# A minibinder against prefoldin subunit beta

## The starting interface

The starting design is a 69-residue minibinder that lies along a strand of prefoldin subunit beta from Candidatus Woesearchaeota and reaches across to the adjoining helices.

Target sequence: MSSKNVAQLQVLKQNIESLLLQRQQLESHATELNSAITELSTTSVSYKIIGKIMVASSKESLRTELKHKKEVIDIRIKNIIQQEDKLKQNIDDIQKEAVKEFQKKQEK

Starting binder sequence: GEYTEEEVEEFIREFKKKYGIVIVGLNKKFLARNADLIIELVEKLIKENGITPNSSEKPVIVVEDDDDQ

Predicted structure:
């Protein structure tokens, strides 16, 4: 495998690792939001901390806000998965070309 | 003073375990930076509303961050 291919694979691997960490964080946020949305359906009171103050807020308003935040996070997760898939395909392509180059160099 | 993100998760768990209070905050660095204020506000809520460990009310508190990190 050429030194250029090794360098390309190392960069792609680092990029995938960065994307996986971002996705894991977003998935953790999505889980937290789902739990909070569930809690809001059984609570009698809800509040929001804005800046330095706490204000009473309707559970329906907060539930709507959290659902919207969840939707944005789900879109971001989908986009990261698409980027991961693209990088995985690039890695596969580089590896397939390396095999083809090795096979072409094998002559009788 | 200064809180780690792990210490934030710990006090959130303690409020839930003791009072059933659910604190929601996605930006853990913001929570860590403002932990003393958040704890003070939640403790004032507990005192002003007479919340006890046996209360049937289980408040949900959403922390809105002003900063992206």
């Amino acid at each position: 495998m050429s030194s250029k291919n090794v360098a390309q694979l190392q960069v792609l691997k680092q990029n995938i690792e960065s994307l996986l960490l971002q996705r894991q964080q977003l998935e953790s946020h999505a889980t937290e939001l789902n739990s909070a949305i569930t809690e809001l359906s059984t609570t009698s009171v809800s509040y929001k901390i804005i800046g330095k103050i706490m204000v009473a807020s309707s559970k329906e308003s907060l539930r709507t806000e959290l659902k919207h935040k969840k939707e944005v996070i789900d879109i971001r997760i989908k986009n990261i998965i698409q980027q991961e898939d693209k990088l995985k395909q690039n890695i596969d392509d580089i590896q397939k070309e390396a095999v083809k180059e090795f096979q072409k160099k094998q002559e009788k | 003073g200064e809180y780690t993100e792990e210490e934030v998760e710990e006090f959130i768990r303690e409020f839930k375990k003791k009072y059933g209070i659910v604190i929601v905050g996605l930006n853990k660095k913001f929570l860590a930076r403002n932990a003393d204020l958040i704890i003070e506000l939640v403790e004032k809520l507990i005192k002003e509303n007479g919340i006890t460990p046996n209360s049937s009310e289980k408040p949900v508190i959403v922390v809105e961050d002003d900063d992206d990190q």

The binder's second strand pairs with the target, with Val60, Val62 and Glu64 making backbone hydrogen bonds to target Val45, Tyr47 and Ile49. From the binder's second helix, Ile38, Leu41 and Leu45 cover a hydrophobic patch of target Tyr47, Ile49, Ile53 and Met54. The binder's first strand and following loop rest against a target helix, whose Glu39 and Glu32 form salt bridges with binder Lys16 and Lys28, respectively.

All structures and binding outcomes here are computed predictions, and none has been measured. Each design alters the baseline, the best binder so far, and replacements carry forward only where stated.

## The helical face and the strand edge

The first design combines Val24→Asn, at a first-strand contact with target Ala36, and Lys28→Arg, at the salt bridge to target Glu32. Predicted binding is weaker. Arg28 keeps the bridge and Asn24 adds a hydrogen bond to the target Glu32 backbone, but binder Gly25 loses its own bond to that residue. The loop may be disturbed, though this pair cannot show by which replacement.

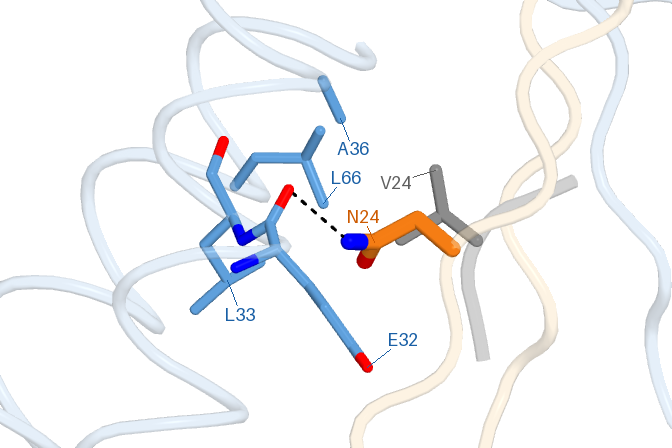
Binder Val24→Asn is shown with the old side chain gray, the new one orange, and target Glu32, Leu33, Ala36 and Leu66 blue. Here and below, any dashes link polar atoms that lie close in one sampled model; the text goes by what most predictions agree on, which may be fewer bonds.

Glu48→Ala shortens a second-helix residue that has no lasting contact with the target. Predicted affinity is essentially unchanged. Alanine makes no steady contact either, suggesting that the position matters little to the interface.

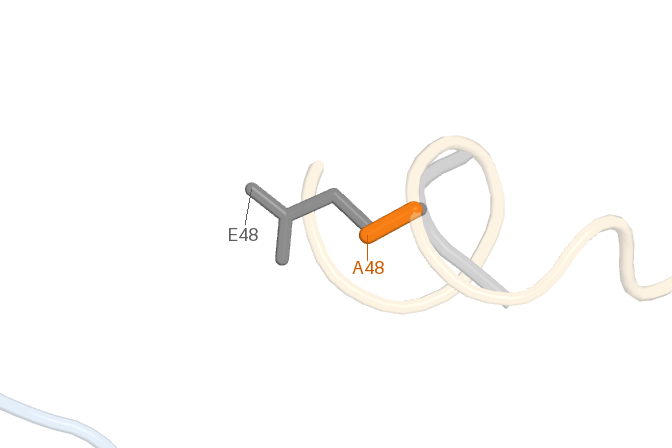
Binder Glu48→Ala is shown, with no target residue near enough to draw.

Leu26→Thr alters the loop residue that rests against target His29, Glu32 and Leu33. The result is a poorer predicted binder. Threonine reaches only target Leu33, and the binder's Gly25 hydrogen bond disappears. The shorter, more polar side chain probably covers too little of the helix.

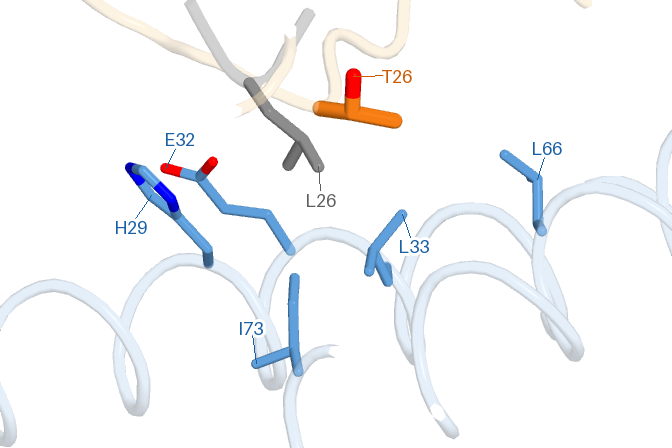
Binder Leu26→Thr appears with target His29, Glu32, Leu33, Leu66 and Ile73.

Leu37→Phe changes a second-helix contact with target Lys52, while Val60→Ile changes a strand residue touching target Glu39, Leu40 and Thr43. Together they leave predicted binding about level. Phe37 still meets target Lys52, and Ile60 keeps the backbone pairing while trading target Glu39 for Ser46. Both sites seem to accept a larger hydrophobic residue, although opposing effects could cancel.

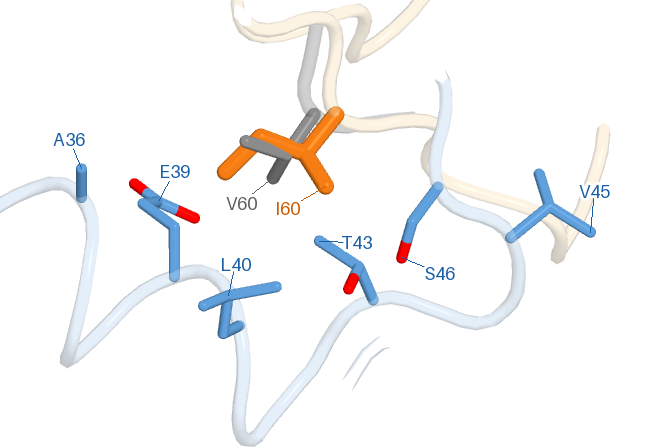
Binder Val60→Ile is drawn with target Ala36, Glu39, Leu40, Thr43, Val45 and Ser46.

Gly25→Val adds a side chain where the loop backbone hydrogen-bonds to target Glu32. Predicted affinity decreases sharply. Valine only grazes that glutamate and the bond is gone, plausibly because a branched residue cannot adopt the backbone shape that glycine allows.

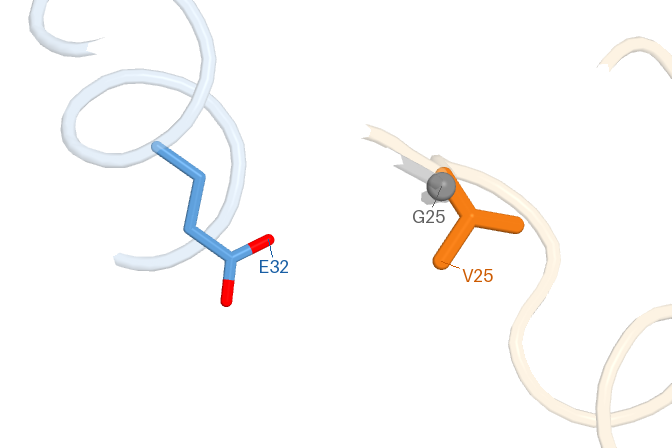
Binder Gly25→Val is shown beside target Glu32.

## The acidic residues and the hydrophobic patch

Lys16→Met replaces the first-helix partner of target Glu39, and Leu41→Phe enlarges a residue lying against target Ile49 and Ile53. This design is a poorer predicted binder. Met16 has no steady contact, while Phe41 extends its reach to target Lys52 and Met54, and binder Ile61 loses touch with that methionine. Either the missing salt bridge or crowding by the ring could be responsible.

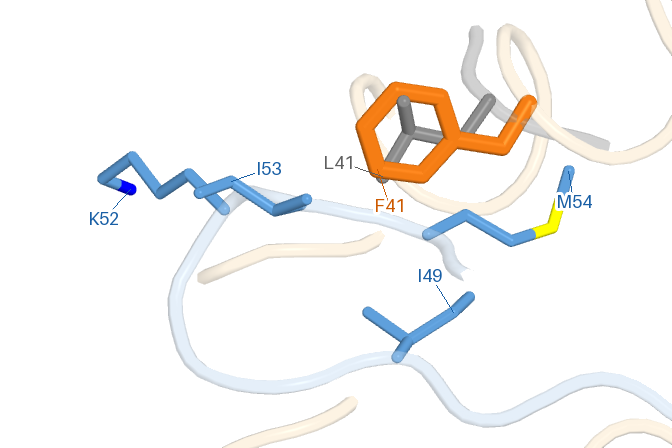
Binder Leu41→Phe appears with target Ile49, Lys52, Ile53 and Met54.

Lys16→Asn changes only the residue that bridges to target Glu39. Predicted binding is far weaker. The complex cannot be modelled reliably, so there are no new contacts to interpret, but a short, neutral amide could not reproduce the charge pair.

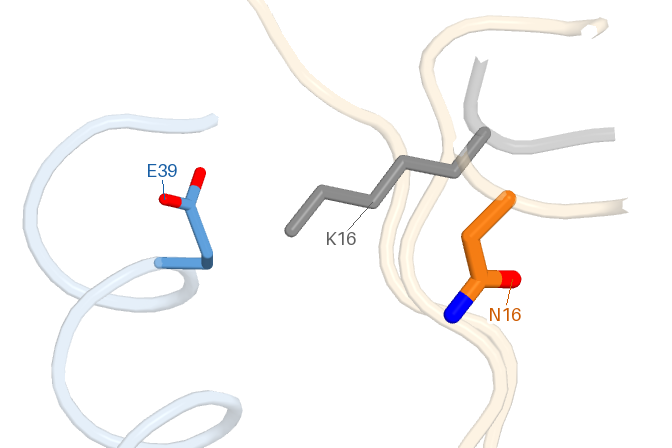
Binder Lys16→Asn is drawn with target Glu39.

Val24→Asn now appears alone at the contact with target Ala36. Predicted affinity decreases. Asparagine keeps that contact, but binder Gly25 again loses its hydrogen bond, and binder Leu41 parts from target Ile53. This replacement is therefore unfavorable even without Lys28→Arg, perhaps because its short polar side chain is partly buried with little compensation.

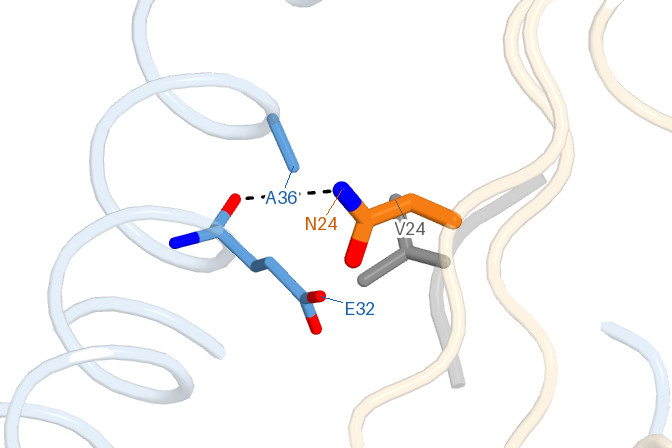
Binder Val24→Asn is shown beside target Glu32 and Ala36.

Leu41→Asn puts an amide where the second helix meets target Ile49 and Ile53. Weaker predicted binding follows. Asn41 leaves both isoleucines and touches only target Met54, consistent with a polar group being ill suited to this nonpolar patch.

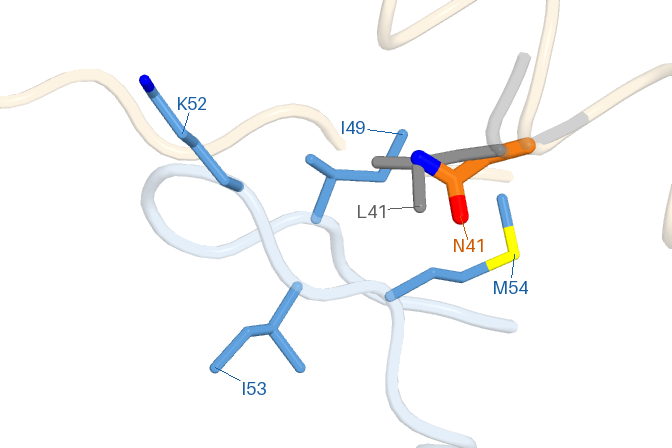
Binder Leu41→Asn appears with target Ile49, Lys52, Ile53 and Met54.

The next design pairs Leu41→Asn, at the same isoleucine contacts, with Asp36→Pro, at a second-helix position lacking a steady target partner. It too is a poorer predicted binder. Pro36 adds no contact and Asn41 again reaches only target Met54, so the lost hydrophobic packing remains a likely cause.

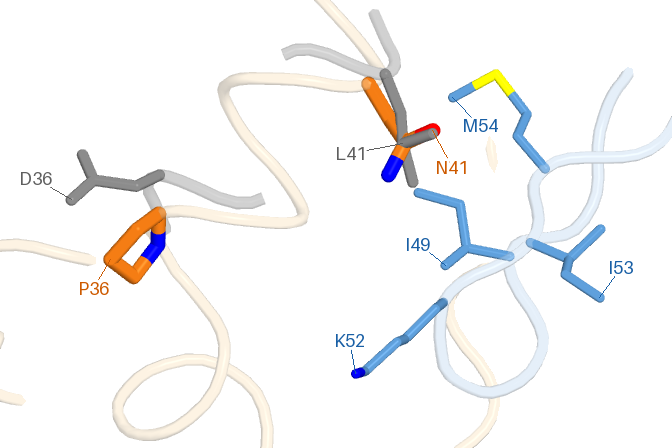
Binder Leu41→Asn and Asp36→Pro are drawn with target Ile49, Lys52, Ile53 and Met54.

## The paired strand and its flanking loops

Val63→Trp enlarges a second-strand residue that sits against target Ile49. Predicted affinity decreases greatly. No dependable placement of the binder emerges, so the cause is uncertain, though the indole may be too bulky to let the strands pair.

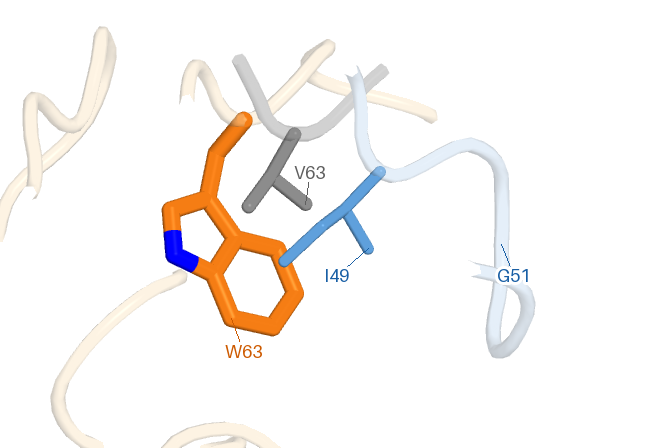
Binder Val63→Trp is shown with target Ile49 and Gly51.

Glu57→Lys and Glu64→Lys reverse a charge at each end of that strand. Binder Glu57 only brushes target Ser44 and Val45, whereas Glu64 forms a salt bridge with target Lys48 and a backbone bond with target Ile49. Predicted binding is stronger, and both replacements enter the baseline.

Binder Lys64 keeps the backbone bond, lies along target Lys48 and Ile50, and bridges to target Glu65. Binder Lys57 remains peripheral. Elsewhere, binder Leu26 gains a contact with target Lys69, and binder Gln69 with target Ile50. The new salt bridge or the binder's reduced negative charge may help, but neither replacement can be credited alone.

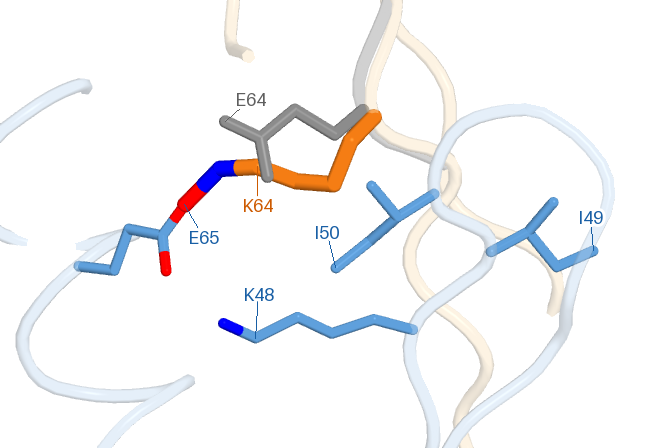
Binder Glu64→Lys appears with target Lys48, Ile49, Ile50 and Glu65.

## The binder's second helix

Ile38→Arg places a charge at a contact with target Ile49. Relative to the new baseline, predicted affinity decreases. Arginine finds no steady partner, the binder shifts, and its Lys16 and Lys28 salt bridges both break. Isoleucine probably helps seat the whole binder through its nonpolar contact.

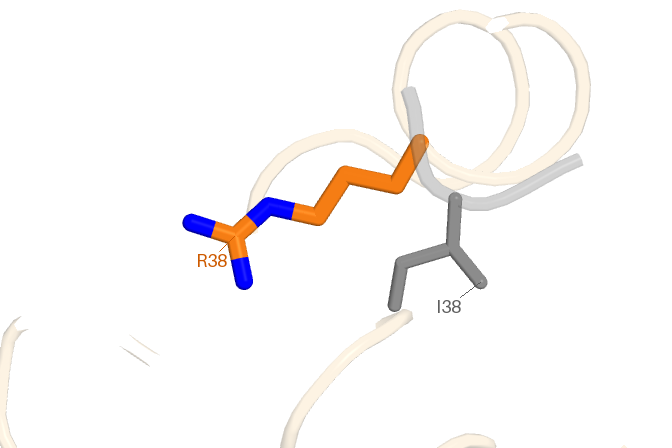
Binder Ile38→Arg is shown with the old binder laid onto the new pose and no target residue near enough to draw.

Leu41→Asn, at the contact with target Ile49 and Ile53, is next applied to this baseline. Predicted binding is much weaker. Asn41 once more touches only target Met54, and binder Gln69 leaves target Ile50. The added lysines apparently cannot make up for the lost hydrophobic packing.

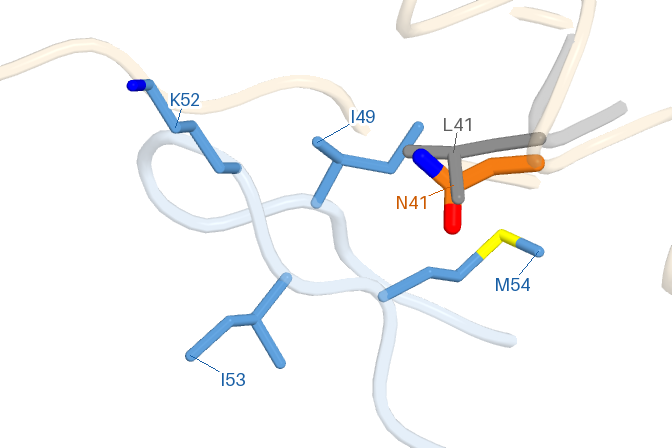
Binder Leu41→Asn is drawn beside target Ile49, Lys52, Ile53 and Met54.

## The first strand and the loops near the binder's C-terminus

Val22→Arg lengthens a first-strand residue that rests on target Glu39. The design is a better predicted binder and becomes the baseline. Arg22 lies along target Ser35, Ala36 and Glu39, forms a salt bridge with the last, and hydrogen-bonds to target Ser35 and the Glu32 backbone. Its length and positively charged, multi-donor tip likely suit this acidic helix.

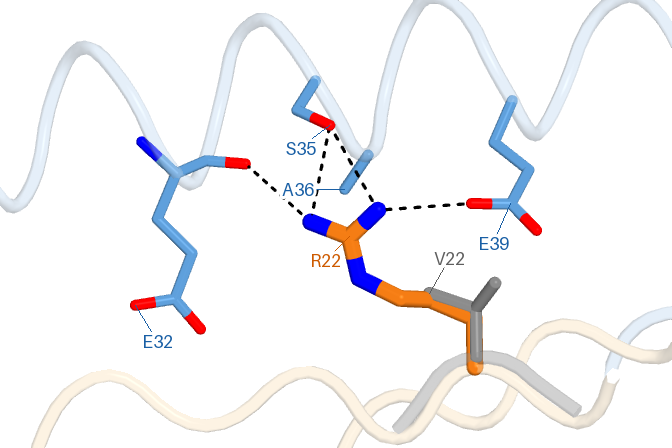
Binder Val22→Arg appears with target Glu32, Ser35, Ala36 and Glu39.

Val24→Gln changes the nearby contact with target Ala36. Predicted affinity increases, and the replacement is carried forward. Gln24 retains that contact and both touches and hydrogen-bonds to target Glu32, although binder Leu26 leaves target Lys69. One more methylene than asparagine may place the amide better, though asparagine was tested only on the starting design, without binder Arg22.

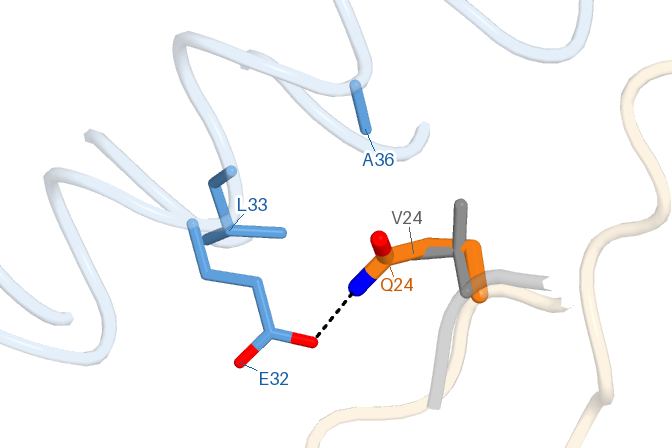
Binder Val24→Gln is shown with target Glu32, Leu33 and Ala36.

Lys64→Glu restores the original residue where lysine lies along target Lys48, Ile49 and Ile50 and bridges to target Glu65. Predicted binding is about the same, and the baseline keeps lysine. Glutamate loses the bridge but preserves the backbone bond and most of the packing. The bridge thus seems dispensable here, which cautions against attributing the earlier gain to it.

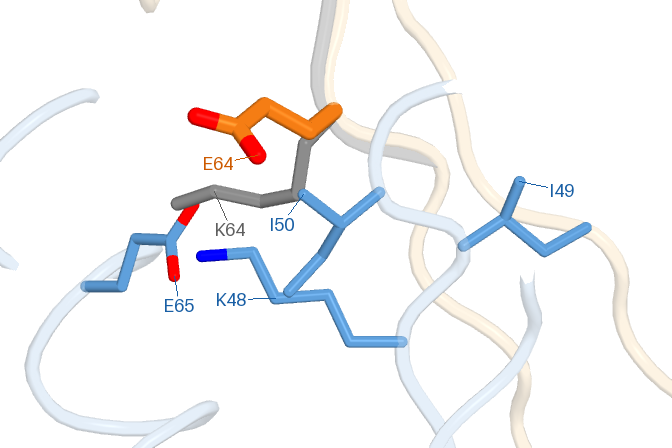
Binder Lys64→Glu is drawn with target Lys48, Ile49, Ile50 and Glu65.

Gln24→Met replaces the amide that bonds to target Glu32 beside Ala36, and Asp68→Ser replaces a tail residue that now forms a salt bridge with target Lys69. The combination is a far poorer predicted binder. Met24 touches the same residues without the hydrogen bond, Ser68 has no steady partner, and binder Leu26, Leu41 and Lys64 each lose a contact. Both lost polar interactions may contribute, in unknown proportion.

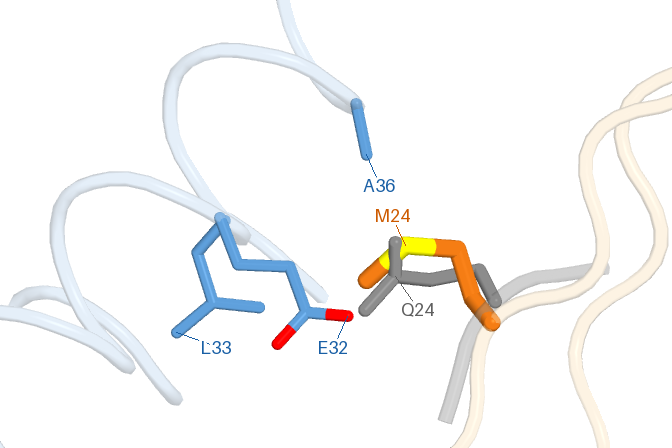
Binder Gln24→Met appears beside target Glu32, Leu33 and Ala36.

Lys57→Pro alters a loop residue that only skims target Thr43, Ser44 and Val45. Predicted affinity decreases steeply. The modelled arrangement is too uncertain for contacts to explain this, but proline may restrict the backbone as it leads into the paired strand.

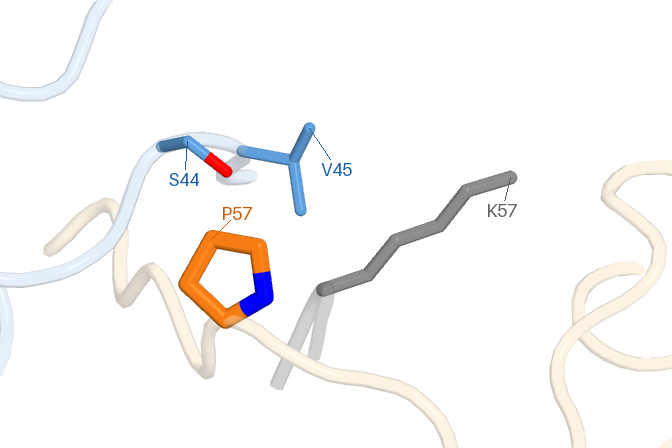
Binder Lys57→Pro is laid onto the earlier design's pose, beside target Ser44 and Val45.

## The complete interface

The best design carries Val22→Arg, Val24→Gln, Glu57→Lys and Glu64→Lys. Its predicted binding is far stronger than that of the starting design, and its interface is modelled with confidence.

Final binder sequence: GEYTEEEVEEFIREFKKKYGIRIQGLNKKFLARNADLIIELVEKLIKENGITPNSSKKPVIVVKDDDDQ

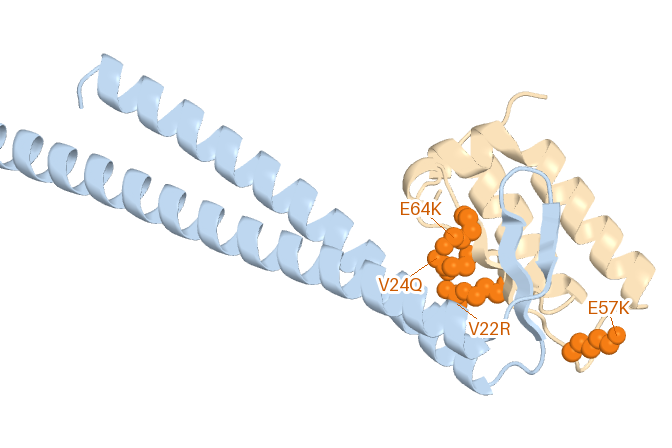
The final complex shows the target in pale blue and the binder in pale orange, with side chains that differ from the start as orange spheres.

The predictions favor a binder whose residues 60 to 64 pair with the target strand, backed by aliphatic Ile38 and Leu41 on the patch around target Ile49. They also favor a compact valine at binder position 63. Lysines at binder positions 57 and 64 help as a pair, although position 64 accepts either charge in the final context. Binder position 48 tolerates alanine, and positions 37 and 60 jointly tolerate somewhat larger hydrophobic residues.

Against the target helix bearing Glu32 and Glu39, the predictions favor long hydrogen-bond donors on the binder: Lys16, Arg22 and Gln24, with Lys28 supplying a further salt bridge. The intervening loop does best with glycine at 25 and leucine at 26. The binder changes to avoid are polar or charged residues at 38 and 41, loss of the charge at 16, asparagine at 24, valine at 25, threonine at 26, proline at 57, tryptophan at 63, and joint removal of the polar contacts at 24 and 68.